# Shaping a nanobody against an archaeal transcriptional regulator

The target was a BlaI/MecI/CopY family transcriptional regulator from a Candidatus Bathyarchaeota archaeon, possibly a single domain of the full protein.

Target sequence: MSSLPFVLDPNKTGFEKVLQDYQIAALKVVWKSKDGGLTSRDVYLQSMEDLEGVRTISRASIINFLNSMCVEGVLSYVEETCKGGTRRRYSPVLNEEGYMKYIARSVIESLLKDFPEQTVEALRESSWLKSGRHFRALTITY

Starting nanobody, 114 residues: QVQLVESGGGLVQAGGSLRLSCAASGSISSYKGAGWYRQAPGKQRELVAAIINIGITNYADSVKGRFTLSRDNAKNTVYLQMNSLKPEDTAVYYCNVTPGRQYWGQGTQVTVSS

The predicted pose of the binder on its target:
Amino acid sequence: MSSLPFVLDPNKTGFEKVLQDYQIAALKVVWKSKDGGLTSRDVYLQSMEDLEGVRTISRASIINFLNSMCVEGVLSYVEETCKGGTRRRYSPVLNEEGYMKYIARSVIESLLKDFPEQTVEALRESSWLKSGRHFRALTITY
Amino acid sequence: QVQLVESGGGLVQAGGSLRLSCAASGSISSYKGAGWYRQAPGKQRELVAAIINIGITNYADSVKGRFTLSRDNAKNTVYLQMNSLKPEDTAVYYCNVTPGRQYWGQGTQVTVSS
């Protein structure tokens, strides 16, 4: 059976549905990076600035999160030489919009696997989709 | 080791089209992502388009609507269809696959003349 790559909390909003605050900060830092990606130290320092006054986080928590995102395919890394060995430099595979699609696709595919007919019916009957408030025209392929 | 071979680059006039291909070989049983990056002279390498194994794609704003990324998993090949090419698209295009760690091809030159 496939499992979701994250835990979904439907009572949360935005990225907090699937990520903690420091993880959101770390991803946004990597997404804002222009070229070449960022080391874990870069991500840590910038995330701490963005979380000013919210809470402190360990550098290990940042490293573990970045590596888990590489396992999921959301981020990737290169190894580069530095004093004392090697270090990882992290870059986005998915940008922010791509990650939103990743969350939605993962949840929908998980539901389709176990409840295919009910999931399709729920989508067809969704009042949110029928209202069209925040959607462009949808393309439906048979 | 993963080896990547890009092809399909060349010289084309503005408004024209090219299709880039990237064939991956080696011992990777699966990879999480693949994509195309480009680097113009004197500029830093930038993401053009990426796809992950569940089919999610994303594009740089500068190429949306003109470029289409596709993937043939049976052939371990990623394609970039480039339409409505502009001189600003002139660059070396690099294929990338990421089973976590990034693997890169040698690059293929695309030159768009005005």

The site on the target included a strand from Ser76 to Glu79, a loop from Val93 to Asn95, a helix carrying Lys101, Tyr102 and Arg105, and a patch around Val71 and Gly73. Of the nanobody's three binding loops, CDR1 lay near that patch, CDR2 faced the loop and helix, and CDR3 ran along the strand. Numbering is sequential along each chain and follows no antibody scheme.

Every structure here was modeled, and every verdict on binding is a prediction from those models, with nothing measured. A script chose the replacements and applied them to the best design so far, called the baseline.

## Trial 1: N58L

Once the binder acquired N58L, the complex was predicted to be far less stable. In CDR2, Asn58 had rested against the target's Leu94 and Asn95 and hydrogen-bonded to the Asn95 backbone. Leucine is similar in size, but its side chain cannot make that bond, which may explain the loss. The variant could not be placed reliably on the target and was dropped.

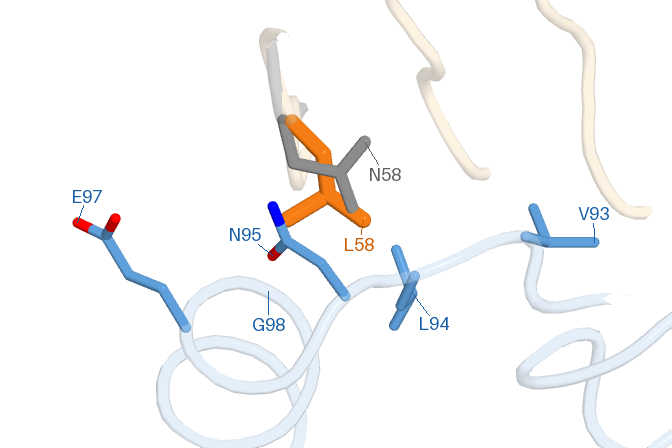
N58L laid onto the earlier pose, with the old side chain in gray, the new one in orange and target residues, including Leu94 and Asn95, in blue. The close-ups each come from a single predicted structure, whose polar contacts are dashed; the text follows the consensus of the predictions, so the two can differ.

## Trial 2: I56L and T57I

As for I56L with T57I, the binder ended up with worse predicted binding. In CDR2, Ile56 had nestled among the target's Leu94, Gly98, Lys101 and Arg105, while Thr57 only grazed Lys101. No dependable pose emerged, and this trial alone could not separate the two replacements. Neither was kept.

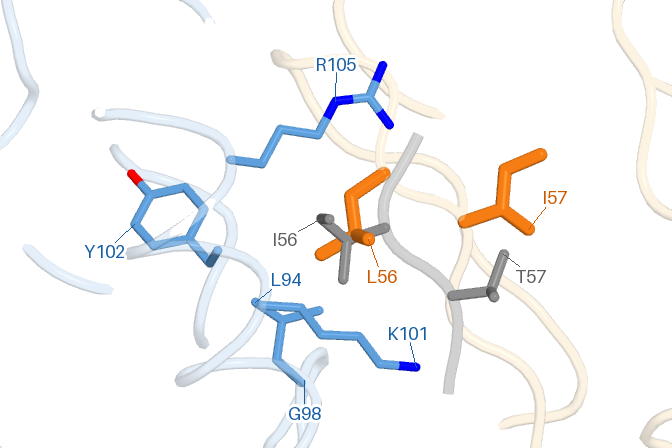
I56L and T57I beside target residues Leu94, Lys101 and Arg105.

## Trial 3: I56L

Computationally, the binder carrying only I56L bound less well than the baseline, so this replacement was a setback even without T57I. Its pose was again uncertain. Leucine is about as hydrophobic as isoleucine but branches farther from the backbone, which suggested that shape mattered between the target's Leu94 and its helix. Ile56 stayed.

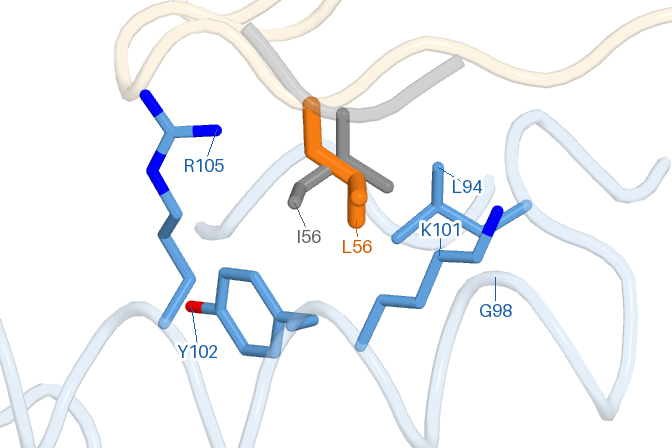
I56L among target residues Leu94, Gly98, Lys101, Tyr102 and Arg105.

## Trial 4: G100V

G100V was expected to weaken the complex. Gly100 in CDR3 had shared a backbone-to-backbone hydrogen bond with the target's Tyr77. Glycine permits conformations that a branched valine resists, so the replacement may have strained the loop, although there was no trustworthy pose to confirm it. The starting design remained the baseline.

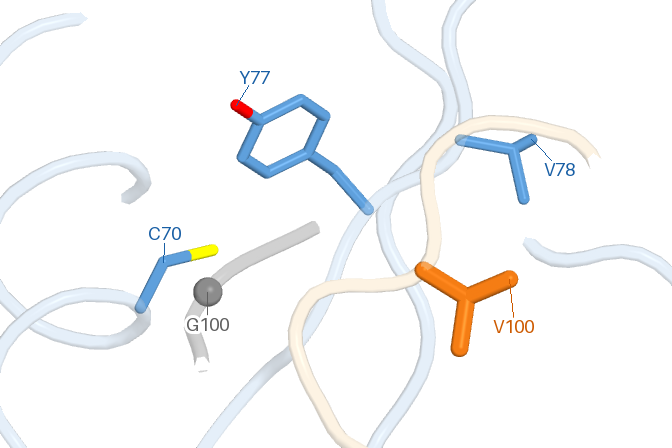
G100V laid onto the earlier pose near target residues Cys70, Tyr77 and Val78.

## Trial 5: T98V and Q102L

Predicted affinity following T98V and Q102L turned out higher. Both made CDR3 more hydrophobic. Thr98 had leaned on the target's Ser76, whereas Val98 met Gly73 and Val93. Leu102 gave up glutamine's hydrogen bond to the target's Ser76, but still lay along Ser76, Tyr77 and Val78 and kept the backbone bond to Tyr77.

Elsewhere, binder Leu47 reached target Val93, and binder Asn58 gained hydrogen bonds to Asn95 and the Val93 backbone. Binder Lys32 lost contact with target Gly73, as did binder Ile52 with Leu94 and Tyr102. Burying nonpolar surface plausibly helped, though neither replacement could be credited alone. Both entered the baseline.

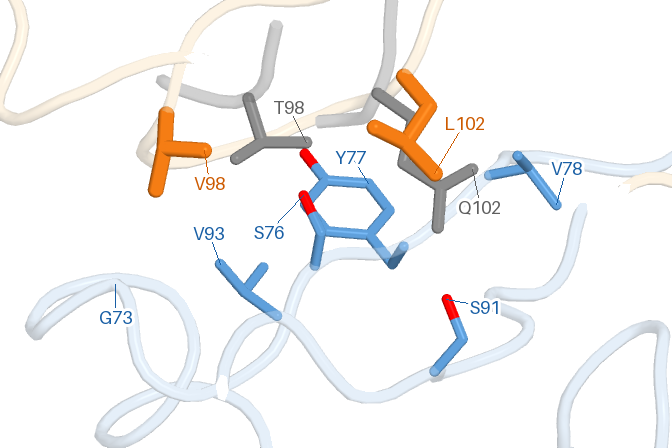
T98V and Q102L with target residues Gly73, Ser76, Tyr77, Val78 and Val93.

## Trial 6: R101H

The modeled complex with the R101H variant held together far less tightly than the baseline. Arg101 in CDR3 had lain against the target's Tyr77 and Glu79, forming a salt bridge with the latter. Histidine is shorter, stiffer and usually uncharged. Without a reliable pose, it was unclear which difference mattered, and the replacement was discarded.

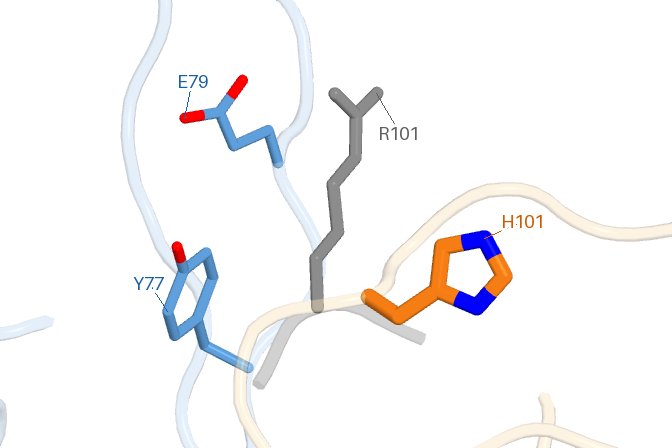
R101H next to target residues Tyr77 and Glu79.

## Trial 7: I54T

With I54T in the binder, the complex was predicted to be less stable. Ile54 in CDR2 had touched the target's Tyr102 and Arg105, with a hydrogen bond from its backbone to Arg105. The smaller, more polar threonine merely brushed Arg105, and binder Lys32 lost a bond to the target's Val71 backbone. Binder Ile52 and Ile56 gained contacts with Tyr102 and Arg105 respectively, apparently too little to compensate. Ile54 was retained.

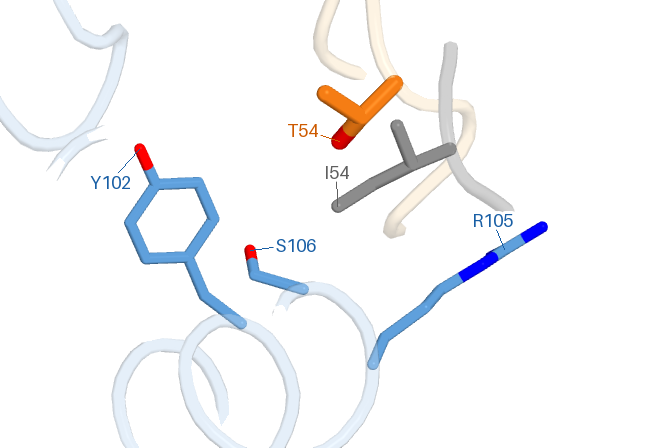
I54T facing target residues Tyr102, Arg105 and Ser106.

## Trial 8: I52F

As for I52F, the binder ended up binding better in the prediction. In the baseline, Ile52 of CDR2 only skimmed the target's Gly73, Val93 and Leu94. Phenylalanine settled against all of them and reached Tyr102, suggesting that its broad ring filled space left open by isoleucine.

Nearby, the backbone of binder Gly55 gained a hydrogen bond to target Arg105, and binder Ile56 regained contact with Leu94 and Arg105. Phe52 joined the baseline.

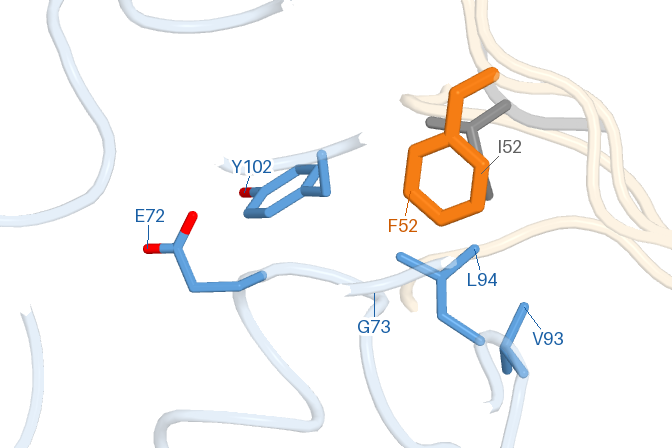
I52F among target residues Gly73, Val93, Leu94 and Tyr102.

## Trial 9: I56L and T57L

Computationally, the binder carrying I56L and T57L bound unfavorably compared with the baseline. Leu56 still met the target's Leu94, Lys101 and Tyr102 but no longer Arg105, and Leu57 lacked the backbone hydrogen bond that Thr57 had made to Lys101. Binder Gly55 also lost its bond to Arg105, and binder Asn58 lost its hydrogen bond and packing with target Gly98. The pair seemed to loosen this whole stretch of CDR2 and was set aside.

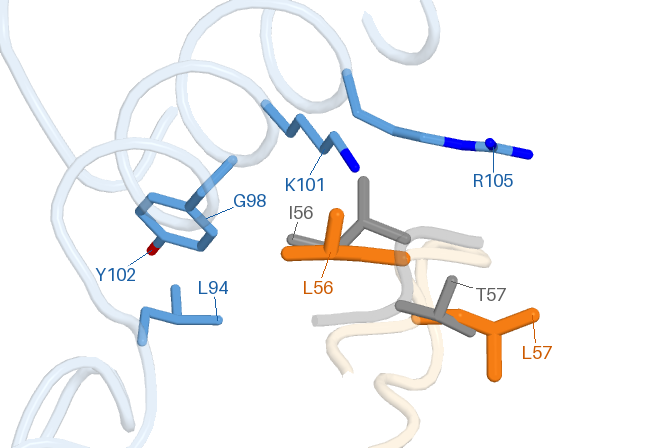
I56L and T57L beside target residues Leu94, Lys101, Tyr102 and Arg105.

## Trial 10: R101Q

R101Q was expected to strengthen the complex. Gln101 stayed against the target's Tyr77 and Glu79 without the salt bridge, while binder Asn58 lost a hydrogen bond to the target's Gly98 backbone. These contacts did not explain the gain.

The result did show that positive charge was dispensable here, so histidine's earlier trouble more likely came from its rigid ring, given that arginine and glutamine are both flexible. Gln101 was carried forward.

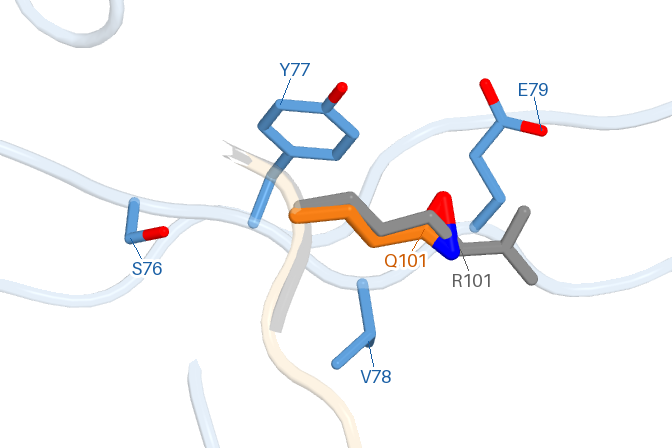
R101Q along target residues Ser76, Tyr77, Val78 and Glu79.

## Trial 11: A50L and V98Y

Predicted affinity following A50L and V98Y turned out far lower. Ala50 in CDR2 and Val98 in CDR3 had both touched the target's Val93, and Val98 also met Gly73. Enlarging both probably overcrowded that spot, but the variant had no convincing pose, and either replacement could have been responsible. The baseline stood.

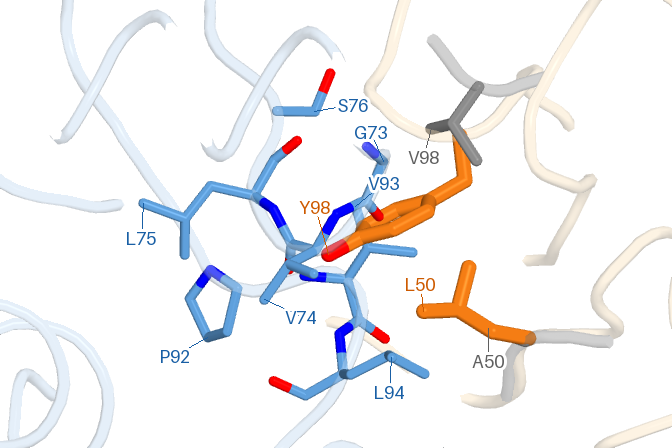
A50L and V98Y laid onto the earlier pose around target residues Gly73, Ser76 and Val93.

## Trial 12: G33A

The modeled complex with the G33A variant held together about as tightly as the baseline. Neither glycine nor alanine at this CDR1 position made lasting contact with the target. Binder Phe52, Asn58 and Gly100 lost contacts with target Tyr102, Gly98 and Ser76 respectively, at no clear cost. The added methyl group offered no advantage and was not adopted.

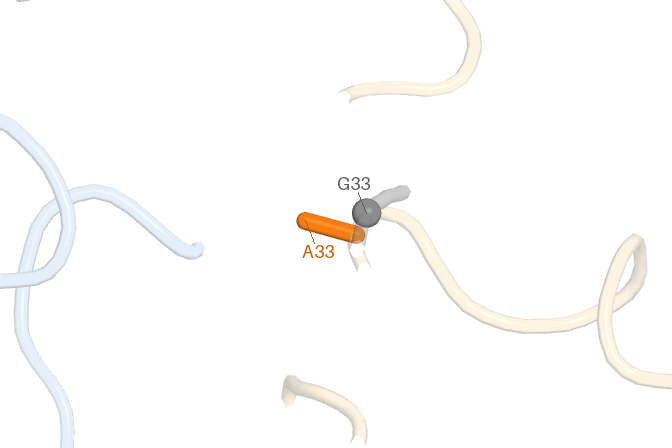
G33A, with no target residue close enough to be drawn.

## Trial 13: Y31A

When the binder acquired Y31A, the computed complex became less stable. This CDR1 position had no consistent target contact before or after. However, binder Lys32 lost contact with target Glu72, as did binder Leu102 with Tyr77 and binder Trp104 with Val78. The tyrosine ring may have supported the nanobody's own loops, and it stayed in place.

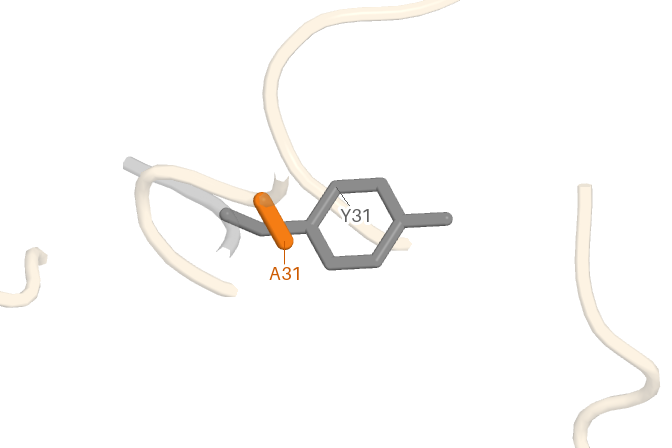
Y31A, with no target residue near enough to appear.

## Trial 14: P99L

As for P99L, the binder ended up with far worse predicted binding. Pro99 had rested on the target's Val71, and the leucine variant could not be positioned with any certainty. Proline restricts the backbone, so it may have held CDR3 in a shape suited to the target's strand, something a hydrophobic side chain alone would not do. Pro99 was kept.

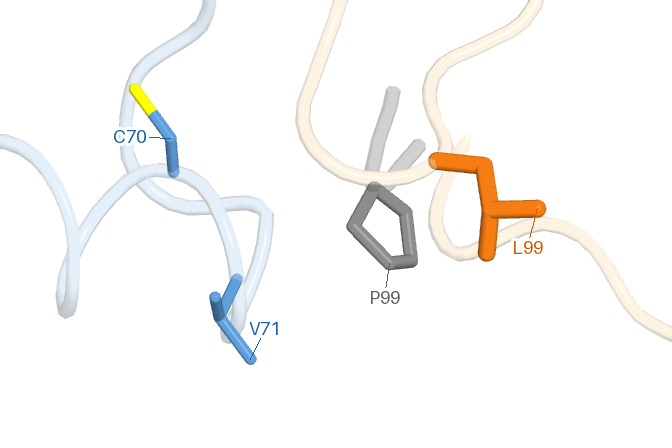
P99L near target residues Cys70 and Val71.

## Trial 15: Y31A and G33A

Computationally, the binder carrying Y31A and G33A bound less well than the baseline. Neither CDR1 position engaged the target steadily in either design, though binder Gly55 lost its backbone bond to target Arg105. The separate trials pointed to removal of the tyrosine as the likely cause, presumably through an indirect effect. The pair was dropped.

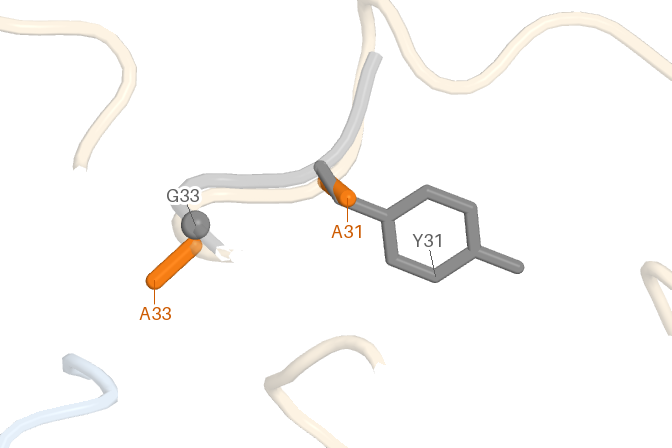
Y31A and G33A, with no target residue within drawing range.

## Trial 16: L102I

L102I was expected to weaken the complex. Ile102 in CDR3 kept the backbone bond to the target's Tyr77 and still touched Ser76 and Val78, but its packing against Tyr77 was gone. Branching closer to the backbone apparently suited this strand less well, the reverse of the preference at binder position 56. Leu102 remained.

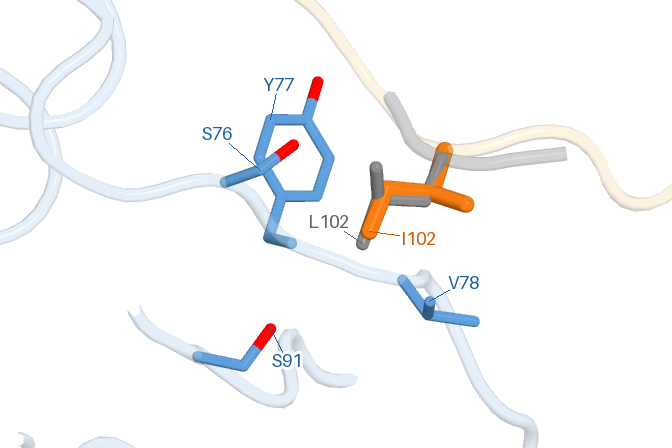
L102I beside target residues Ser76, Tyr77, Val78 and Ser91.

## Trial 17: I56Q

Predicted affinity following I56Q turned out far lower. Gln56 hydrogen-bonded to the target's Gly98 backbone and still touched Lys101 and Arg105, but gave up isoleucine's contacts with Leu94 and Tyr102. Neighboring Thr57 lost its backbone bond to target Lys101.

In the binder's framework, Gln44 gained a bond to the target's Gly36 backbone, while Glu46 came close to target Asp35, another negative charge. The new hydrogen bonds apparently could not offset the lost hydrophobic packing and possible repulsion. The replacement was rejected.

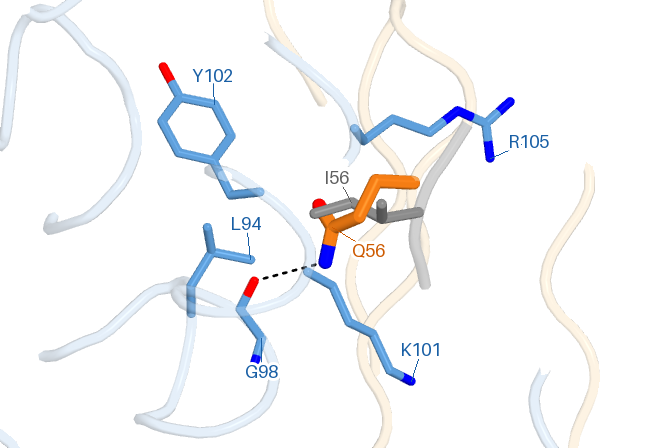
I56Q among target residues Leu94, Gly98, Lys101, Tyr102 and Arg105.

## The final design

The best design carried I52F, T98V, R101Q and Q102L. It was predicted to bind far better than the starting nanobody, with moderate confidence in the modeled interface.

Final sequence: QVQLVESGGGLVQAGGSLRLSCAASGSISSYKGAGWYRQAPGKQRELVAAIFNIGITNYADSVKGRFTLSRDNAKNTVYLQMNSLKPEDTAVYYCNVVPGQLYWGQGTQVTVSS

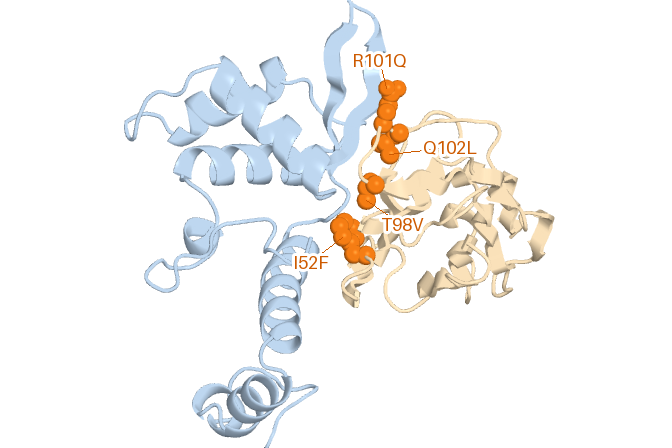
The whole final complex, with the target in pale blue, the binder in pale orange and side chains that differ from the start as orange spheres.

## What this target wants from a binder

Around the target's Gly73, Val93, Leu94 and Tyr102, the predictions favored closely fitted hydrophobic side chains: an aromatic Phe52, isoleucines at binder positions 54 and 56, and compact Ala50 and Val98. Beside target Asn95, they preferred the binder's polar Asn58 to leucine.

Along the target's strand, they favored a CDR3 with Pro99 and Gly100, probably for loop shape, followed by a flexible, neutral Gln101 and a nonpolar Leu102, whose advantage over glutamine was seen only together with Val98. Binder Tyr31 was worth keeping even without steady target contact.

The predictions argued against polar replacements at binder positions 54 and 56, histidine at 101, enlarging 50 and 98 together, and giving up the proline or glycine in CDR3. They also warned against treating leucine and isoleucine as interchangeable, favoring isoleucine at 56 and leucine at 102.